Client: How does a small helical binder cover a greasy protein surface that has charged groups along its edges? The target is a YgjP-like metallopeptidase domain-containing protein from Bacteria candidate phyla, and the binder is a 75-residue minibinder.

Target sequence: MKRQTERFFCTYASVYQKTVVCQKTGIIICVTQSLFIRLLKFRRKSPKDYLRCKEAARDLVLTRLNYFNSFYSFTWNRIAIKNTTRRWGSCSKKRNLNFCYKVVLLDPGLADYIIVHELCHLGQFNHSAKYWELVARAIPDYKKQRLQLKAMSISRRYS

Starting binder: MKGMLKLAYEMLEDFIDYLIRKSDNKKYRRKIRKLKKKLKRYYKDKSLSIEEKLLLFEQIFDEIDQAREEEAKAA

Predicted structure:
């Protein structure tokens, strides 16, 4: 059952129906992430990568934040896309959410985990048991992505 | 969603340019150049929605892949 649900997350019909508010948005995200994954090994690194990816990363982050926030009804101050090698994301006490532009080039499950990780800090600042209960509400299998992300360097996969 | 469309276009364009530079096969390069023109035409077509453009981009990628496999077999 979990694998069928994960497969349907990447299919147009499954993702599309679950995001209800705009069918077009679900198709756009699913198709573009599929294309990015297929094209990633052919992409040449460029000093302009941040500028080229920034708008797409913002589109992805805003769309997925709004989708996942249906589970929580949090509010945030502002969202920024950063050119950084330190963190995939952060949430300040002032409710400013920051994300590395490279999230748009990640596998959909990892990108969603990073987005939910920062979103849930709007409800629980520390990584307490309550915090992980919030994360599990949106991503019940979050431990898989957490482990996978620990194995990664933010810049490593693009060298 | 215009950002995602633009990035998809630019990544496909980069891929196509790479393939043209890599190959000495005149017939193959001509076929790939035609696909580049088709990609640009779809991207600039104001009658197409963002999702329609992206589905056409996916079809162009599949056509590129098929051409790559055919060129590899001829070598």
């Amino acid at each position: 059952m979990k694998r069928q649900t994960e497969r349907f997350f990447c299919t147009y019909a499954s993702v599309y129906q679950k995001t209800v508010v705009c069918q077009k948005t679900g198709i756009i995200i699913c198709v573009t992430q599929s294309l990015f994954i297929r094209l990633l090994k052919f992409r040449r690194k460029s000093p302009k990568d941040y500028l080229r990816c920034k708008e797409a990363a913002r589109d992805l982050v805003l769309t997925r934040l709004n989708y996942f926030n249906s589970f929580y009804s949090f509010t945030w101050n502002r969202i920024a896309i950063k050119n950084t090698t330190r963190r995939w994301g952060s949430c300040s006490k002032k409710r400013n959410l920051n994300f590395c532009y490279k999230v748009v080039l990640l596998d959909p499950g990892l990108a969603d985990y990073i987005i939910v990780h920062e979103l849930c800090h709007l409800g629980q600042f520390n990584h307490s048991a309550k915090y992980w209960e919030l994360v599990a509400r949106a991503i019940p299998d979050y431990k898989k992505q957490r482990l996978q992300l620990k194995a990664m360097s933010i810049s490593r996969r693009y060298s | 969603m215009k950002g995602m469309l633009k990035l998809a276009y630019e990544m496909l364009e980069d891929f196509i340019d790479y393939l043209i530079r890599k190959s000495d096969n005149k017939k193959y390069r001509r076929k790939i150049r035609k696909l580049k023109k088709k990609l640009k035409r779809y991207y600039k077509d104001k009658s197409l929605s963002i999702e329609e453009k992206l589905l056409l981009f996916e079809q162009i990628f599949d056509e590129i892949d098929q051409a790559r496999e055919e060129e590899a077999k001829a070598a």

Consultant: It has to bury that surface while leaving the charges paired or in water. The starting binder uses helices 1 and 3 against a hydrophobic stretch running from the target's Ile28 to Phe42, with salt bridges to the target's Lys24, Arg38 and Arg52. Every structure and outcome here is a prediction from a structural model, plausible but untested by experiment. Each variant is compared with the reference, the best design up to that point.

Client: What does Ala8Val do in the binder's helix 1?

Consultant: It ranks far worse. Ala8 only grazes the target's Leu35 and Phe36, and with valine there is no reliable prediction of how the binder sits. The branched side chain probably needs more room than is available.

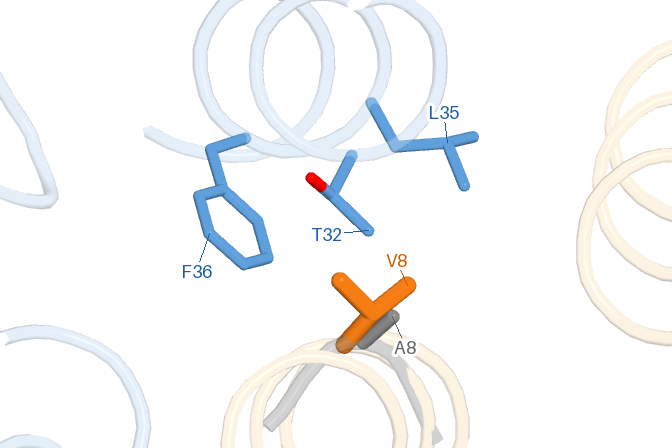
Ala8Val laid onto the earlier pose near the target's Thr32, Leu35 and Phe36, with the old side chain gray, the new one orange and target residues blue. Here and below, any dashes link polar atoms that lie close in one sampled model; the description keeps to bonds found in a majority of the models.

Client: And Asn25Ser, in a binder loop?

Consultant: That ranks far better and becomes the reference. Neither side chain holds a lasting contact with the target. Elsewhere, the binder's Lys2 gains a backbone hydrogen bond to the target's Asp59, and its Tyr18 and Glu51 meet the target's Phe42 and Ile28, while its Met1 and Met11 lose some contacts. The effect may be indirect, through the loop's shape, but the contacts don't settle it.

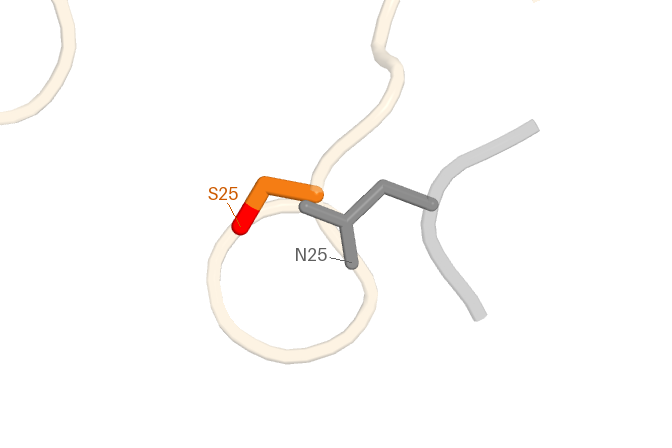
Asn25Ser, with no target residue near enough to be drawn.

Client: What about Glu58Asp in helix 3?

Consultant: It ranks better, so the reference now carries Asn25Ser + Glu58Asp. Both acids touch the target's Val31 and form a salt bridge with its Arg38, and the binder's Leu55 now reaches Val31 too. Perhaps the shorter acid lets the helix settle closer while keeping the charge pair.

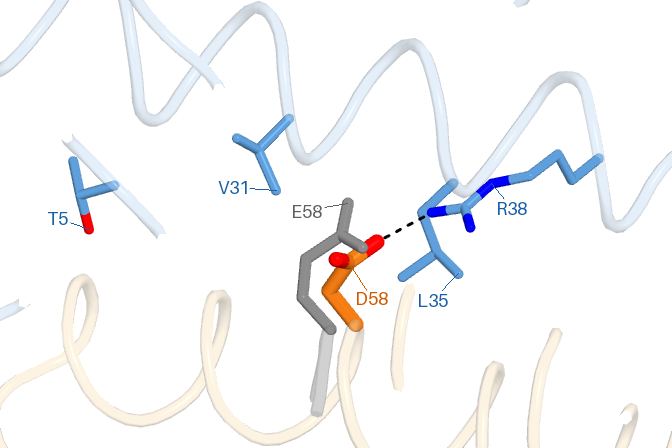
Glu58Asp beside the target's Thr5, Val31, Leu35 and Arg38.

Client: How does Lys2His fare?

Consultant: The ranking hardly moves. In this comparison lysine and histidine both just brush the target's Asp59, so the lysine's positive charge seems to contribute little.

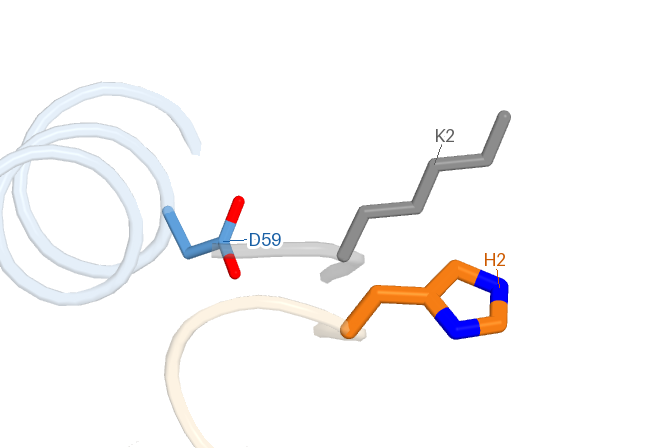
Lys2His near the target's Asp59.

Client: And Glu52Ile, in helix 3?

Consultant: This variant ranks worse. The glutamate lightly touches the target's Lys2, whereas isoleucine finds no consistent partner, and the binder's Leu54 loses the target's Thr32. Trading a helix-friendly charge for a greasy group with nothing to bury against may be the cost.

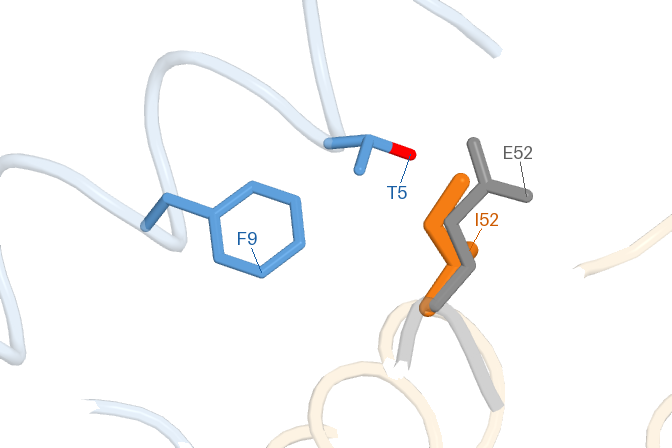
Glu52Ile, with the old binder laid onto the new pose, near the target's Thr5 and Phe9.

Client: What happens with Ala8Leu?

Consultant: It ranks far worse. In the reference, Ala8 rests against the target's Phe36, and with leucine the binder's placement becomes uncertain. Leucine suits helices well, so its sharing valine's fate points to bulk as the problem.

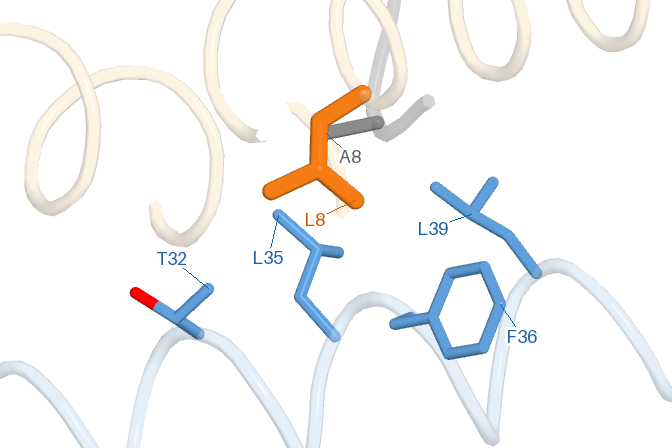
Ala8Leu among the target's Thr32, Leu35, Phe36 and Leu39.

Client: Does Phe57Leu, in helix 3, change things?

Consultant: It ranks about level with the reference. Either side chain only skims the target's Leu35, and although the binder's Ala8 loses contact with the target's Phe36, the aromatic ring appears dispensable.

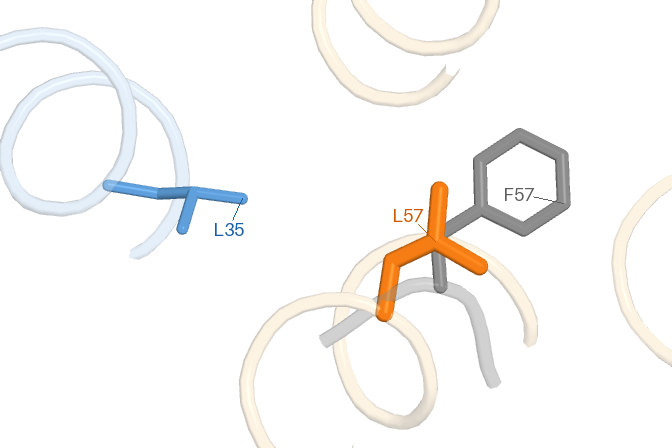
Phe57Leu next to the target's Leu35.

Client: What of Met4Val, in helix 1?

Consultant: That swap ranks far worse. Met4 lies against the target's Ile29, Thr32, Ala56 and Asp59. Valine keeps Thr32, Ala56 and the backbone hydrogen bond to Asp59, but loses the packing with Ile29 and Asp59. A long, flexible chain evidently fills this hollow in a way a short, branched one cannot.

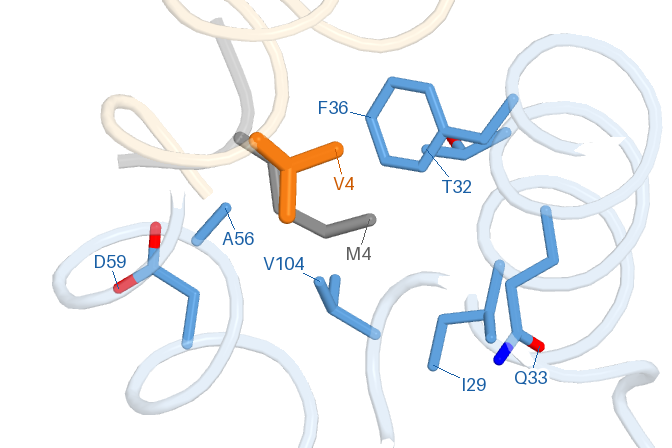
Met4Val among target residues including Ile29, Thr32, Ala56 and Asp59.

Client: And Asp62Leu, in helix 3?

Consultant: There is no real change in rank. The salt bridge to the target's Arg38 gives way to glancing contacts with that arginine and the target's Tyr12, while new contacts form with the target's Met1 and Phe9. These may compensate, or the binder's Asp58 may be partner enough for Arg38.

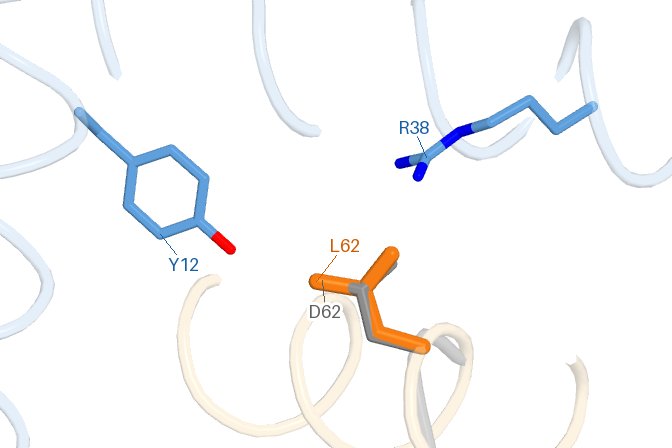
Asp62Leu, with the old binder laid onto the new pose, near the target's Tyr12 and Arg38.

Client: How about Leu7Ile, in helix 1?

Consultant: It ranks far worse. Leu7 nestles among the target's Phe36, Arg52, Cys53 and Ala56, and isoleucine retains only Cys53. The binder shifts, losing the backbone hydrogen bonds from its Met1 and Gly3 to the target's Asp59. The two side chains are the same size, so branching next to the backbone is the likely misfit.

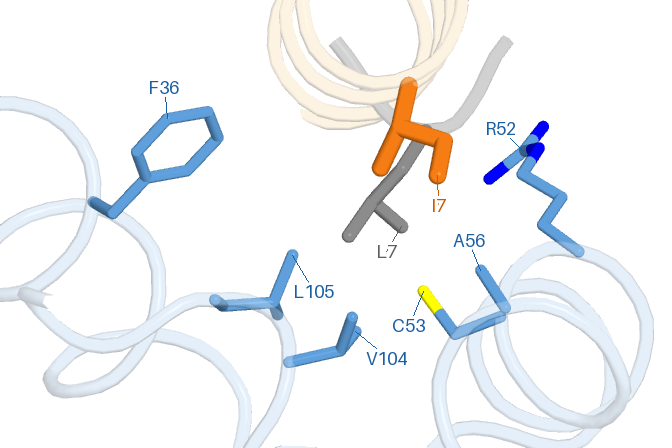
Leu7Ile among target residues including Phe36, Arg52, Cys53 and Ala56.

Client: What does Ala8Gly give?

Consultant: A near tie with the reference. Contact with the target's Phe36 fades to a light touch without the methyl group. Taken with valine and leucine, this suggests that position 8 mainly needs to stay small.

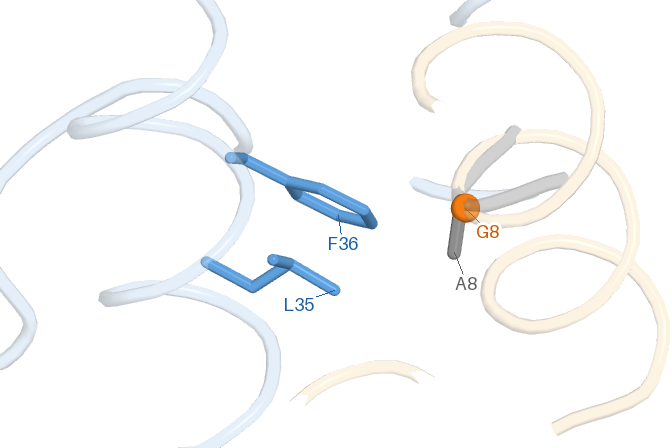
Ala8Gly beside the target's Leu35 and Phe36.

Client: And Glu10Asp, in helix 1?

Consultant: It ranks about the same. The shorter acid scarcely reaches the target's Arg52, so that salt bridge goes. The binder's Asp14 still pairs with the arginine, which may be why the loss is tolerated.

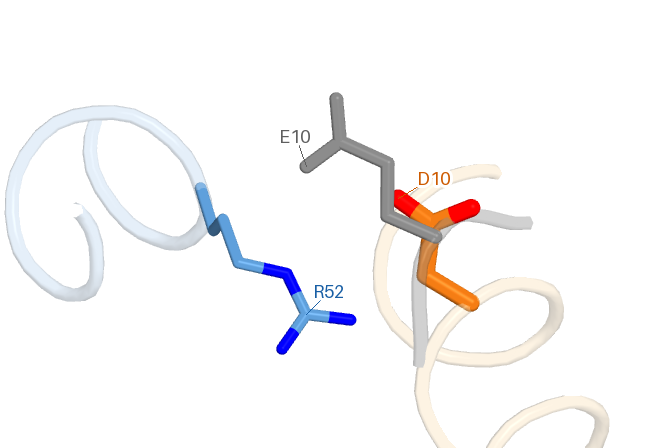
Glu10Asp near the target's Arg52.

Client: Then what about Asp14Ser, one turn along?

Consultant: Again the rank is essentially unchanged. Serine grazes the target's Arg43, and both salt bridges to the target's Arg52, from positions 10 and 14, disappear. The binder's Met11 gains contact with Arg43, and its Arg21 moves away from the like-charged target Arg44. Those shifts might offset the loss, but the bridges look optional.

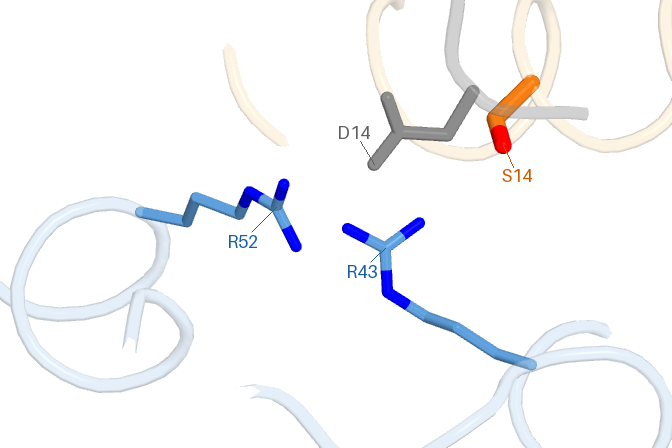
Asp14Ser near the target's Arg43 and Arg52.

Client: How does Glu51Asp compare, in helix 3?

Consultant: It ranks neither better nor worse. Both acids lean on the target's Ile28, so the extra length seems unnecessary.

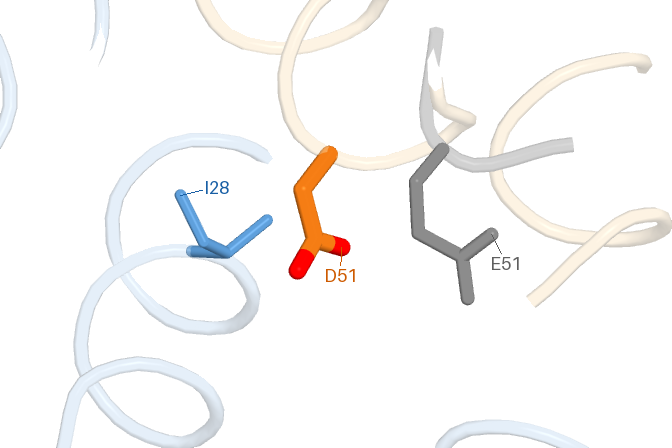
Glu51Asp against the target's Ile28.

Client: And Leu12Phe, in helix 1?

Consultant: The variant ranks far worse. Both side chains meet the target's Leu39, but the surroundings rearrange. The binder's Met1 and Met4 lose the target's Ile29, and its Leu54 loses the target's Ile28, while contacts appear with the target's Leu35, Phe36 and Val104. The larger ring may lever the binder off the two isoleucines.

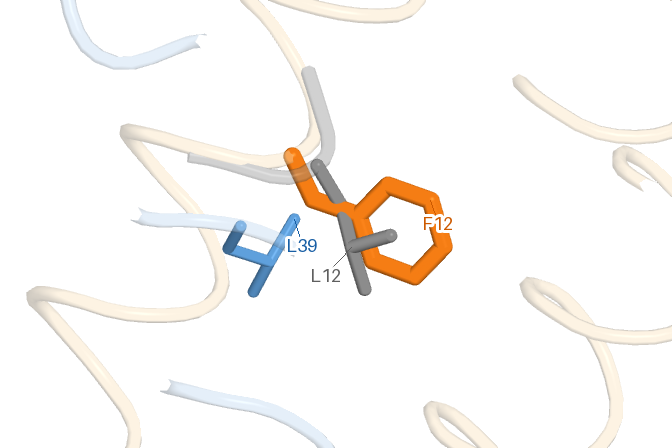
Leu12Phe, with the old binder laid onto the new pose, beside the target's Leu39.

Client: What comes of Lys2Leu?

Consultant: It ranks on a par with the reference. Where lysine only brushes the target's Asp59, leucine forms a backbone hydrogen bond to it, which needs no particular side chain. As with histidine, this position seems permissive.

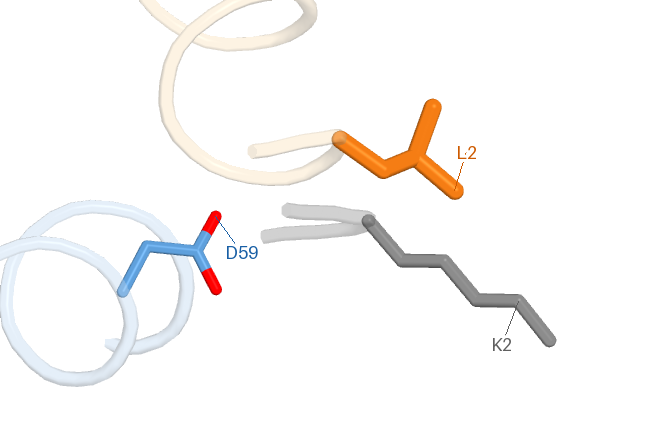
Lys2Leu near the target's Asp59.

Client: And Met1Ala, at the binder's N-terminus?

Consultant: That ranks far worse. Alanine keeps the backbone hydrogen bond to the target's Asp59 but cannot reach its Ile29, and the binder's Ala8 and Leu54 lose the target's Phe36 and Thr32. The methionine side chain probably helps pin down this end of the binder.

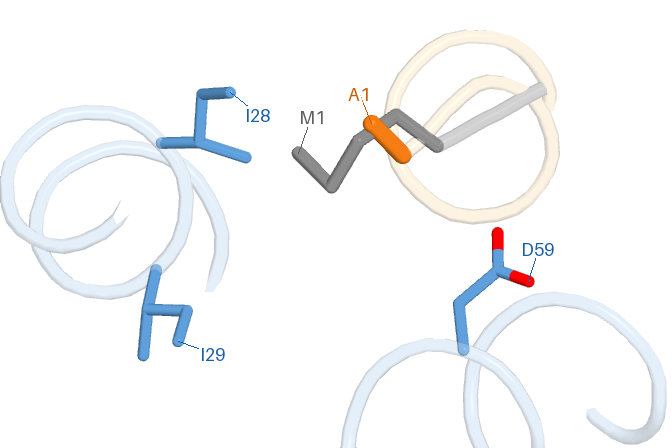
Met1Ala near the target's Ile28, Ile29 and Asp59.

Client: What does Asp14His do?

Consultant: It ranks worse. Histidine makes faint contact with the target's Phe42 and Arg43, and both bridges to its Arg52 are lost. Serine loses those too without penalty, so the ring itself is the more likely cause.

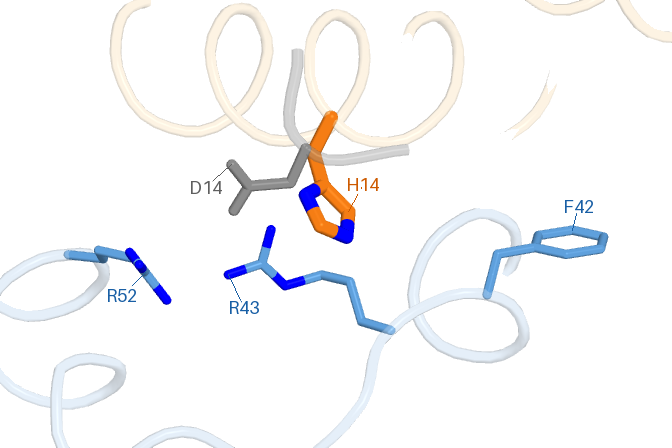
Asp14His near the target's Phe42, Arg43 and Arg52.

Client: And Asp14Tyr?

Consultant: Tyrosine ranks far worse. It lies firmly against the target's Phe42 and Arg43, with the Arg52 bridges again gone and the binder's Leu54 off the target's Thr32. From serine to histidine to tyrosine, the rank falls as size grows, so the added contact may really be crowding.

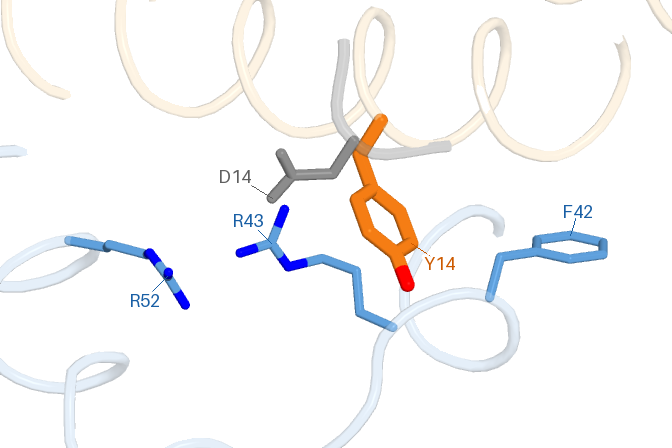
Asp14Tyr near the target's Phe42, Arg43 and Arg52.

Client: Which design comes out best overall?

Consultant: The one with Asn25Ser + Glu58Asp. It ranks far better than the start, and its interface is predicted with confidence.

Final binder: MKGMLKLAYEMLEDFIDYLIRKSDSKKYRRKIRKLKKKLKRYYKDKSLSIEEKLLLFDQIFDEIDQAREEEAKAA

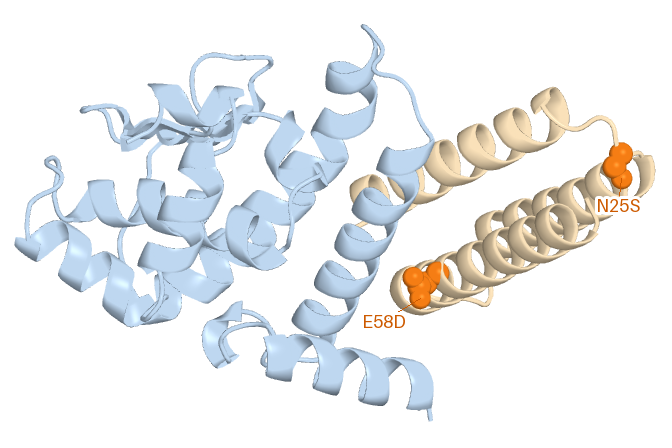
The whole final complex, with the target pale blue, the binder pale orange and the side chains that differ from the start as orange spheres.

Client: So what does this target want from a binder?

Consultant: The predictions favor a closely fitted hydrophobic face on helix 1. That means long methionines at binder positions 1 and 4 reaching the target's Ile29, leucine at 7 between its Phe36 and Ala56, alanine or glycine at 8, and leucine at 12 on its Leu39. The binder's N-terminal backbone hydrogen-bonds to the target's Asp59. Binder residues Met11, Phe15, Leu54, Leu55 and Phe61 complete the hydrophobic cover, though no swap tests them.

Around that face, the predictions favor serine at loop position 25, a short acid at 58 facing the target's Arg38, glutamate over isoleucine at 52, and a small polar residue at 14. Positions 2, 10, 51, 57 and 62 tolerate the swaps tried, and the salt bridges from 10, 14 and 62 appear expendable. They disfavor shortening the methionines at 1 or 4, branching near the backbone at 7, anything larger than alanine at 8, and aromatic rings at 12 or 14.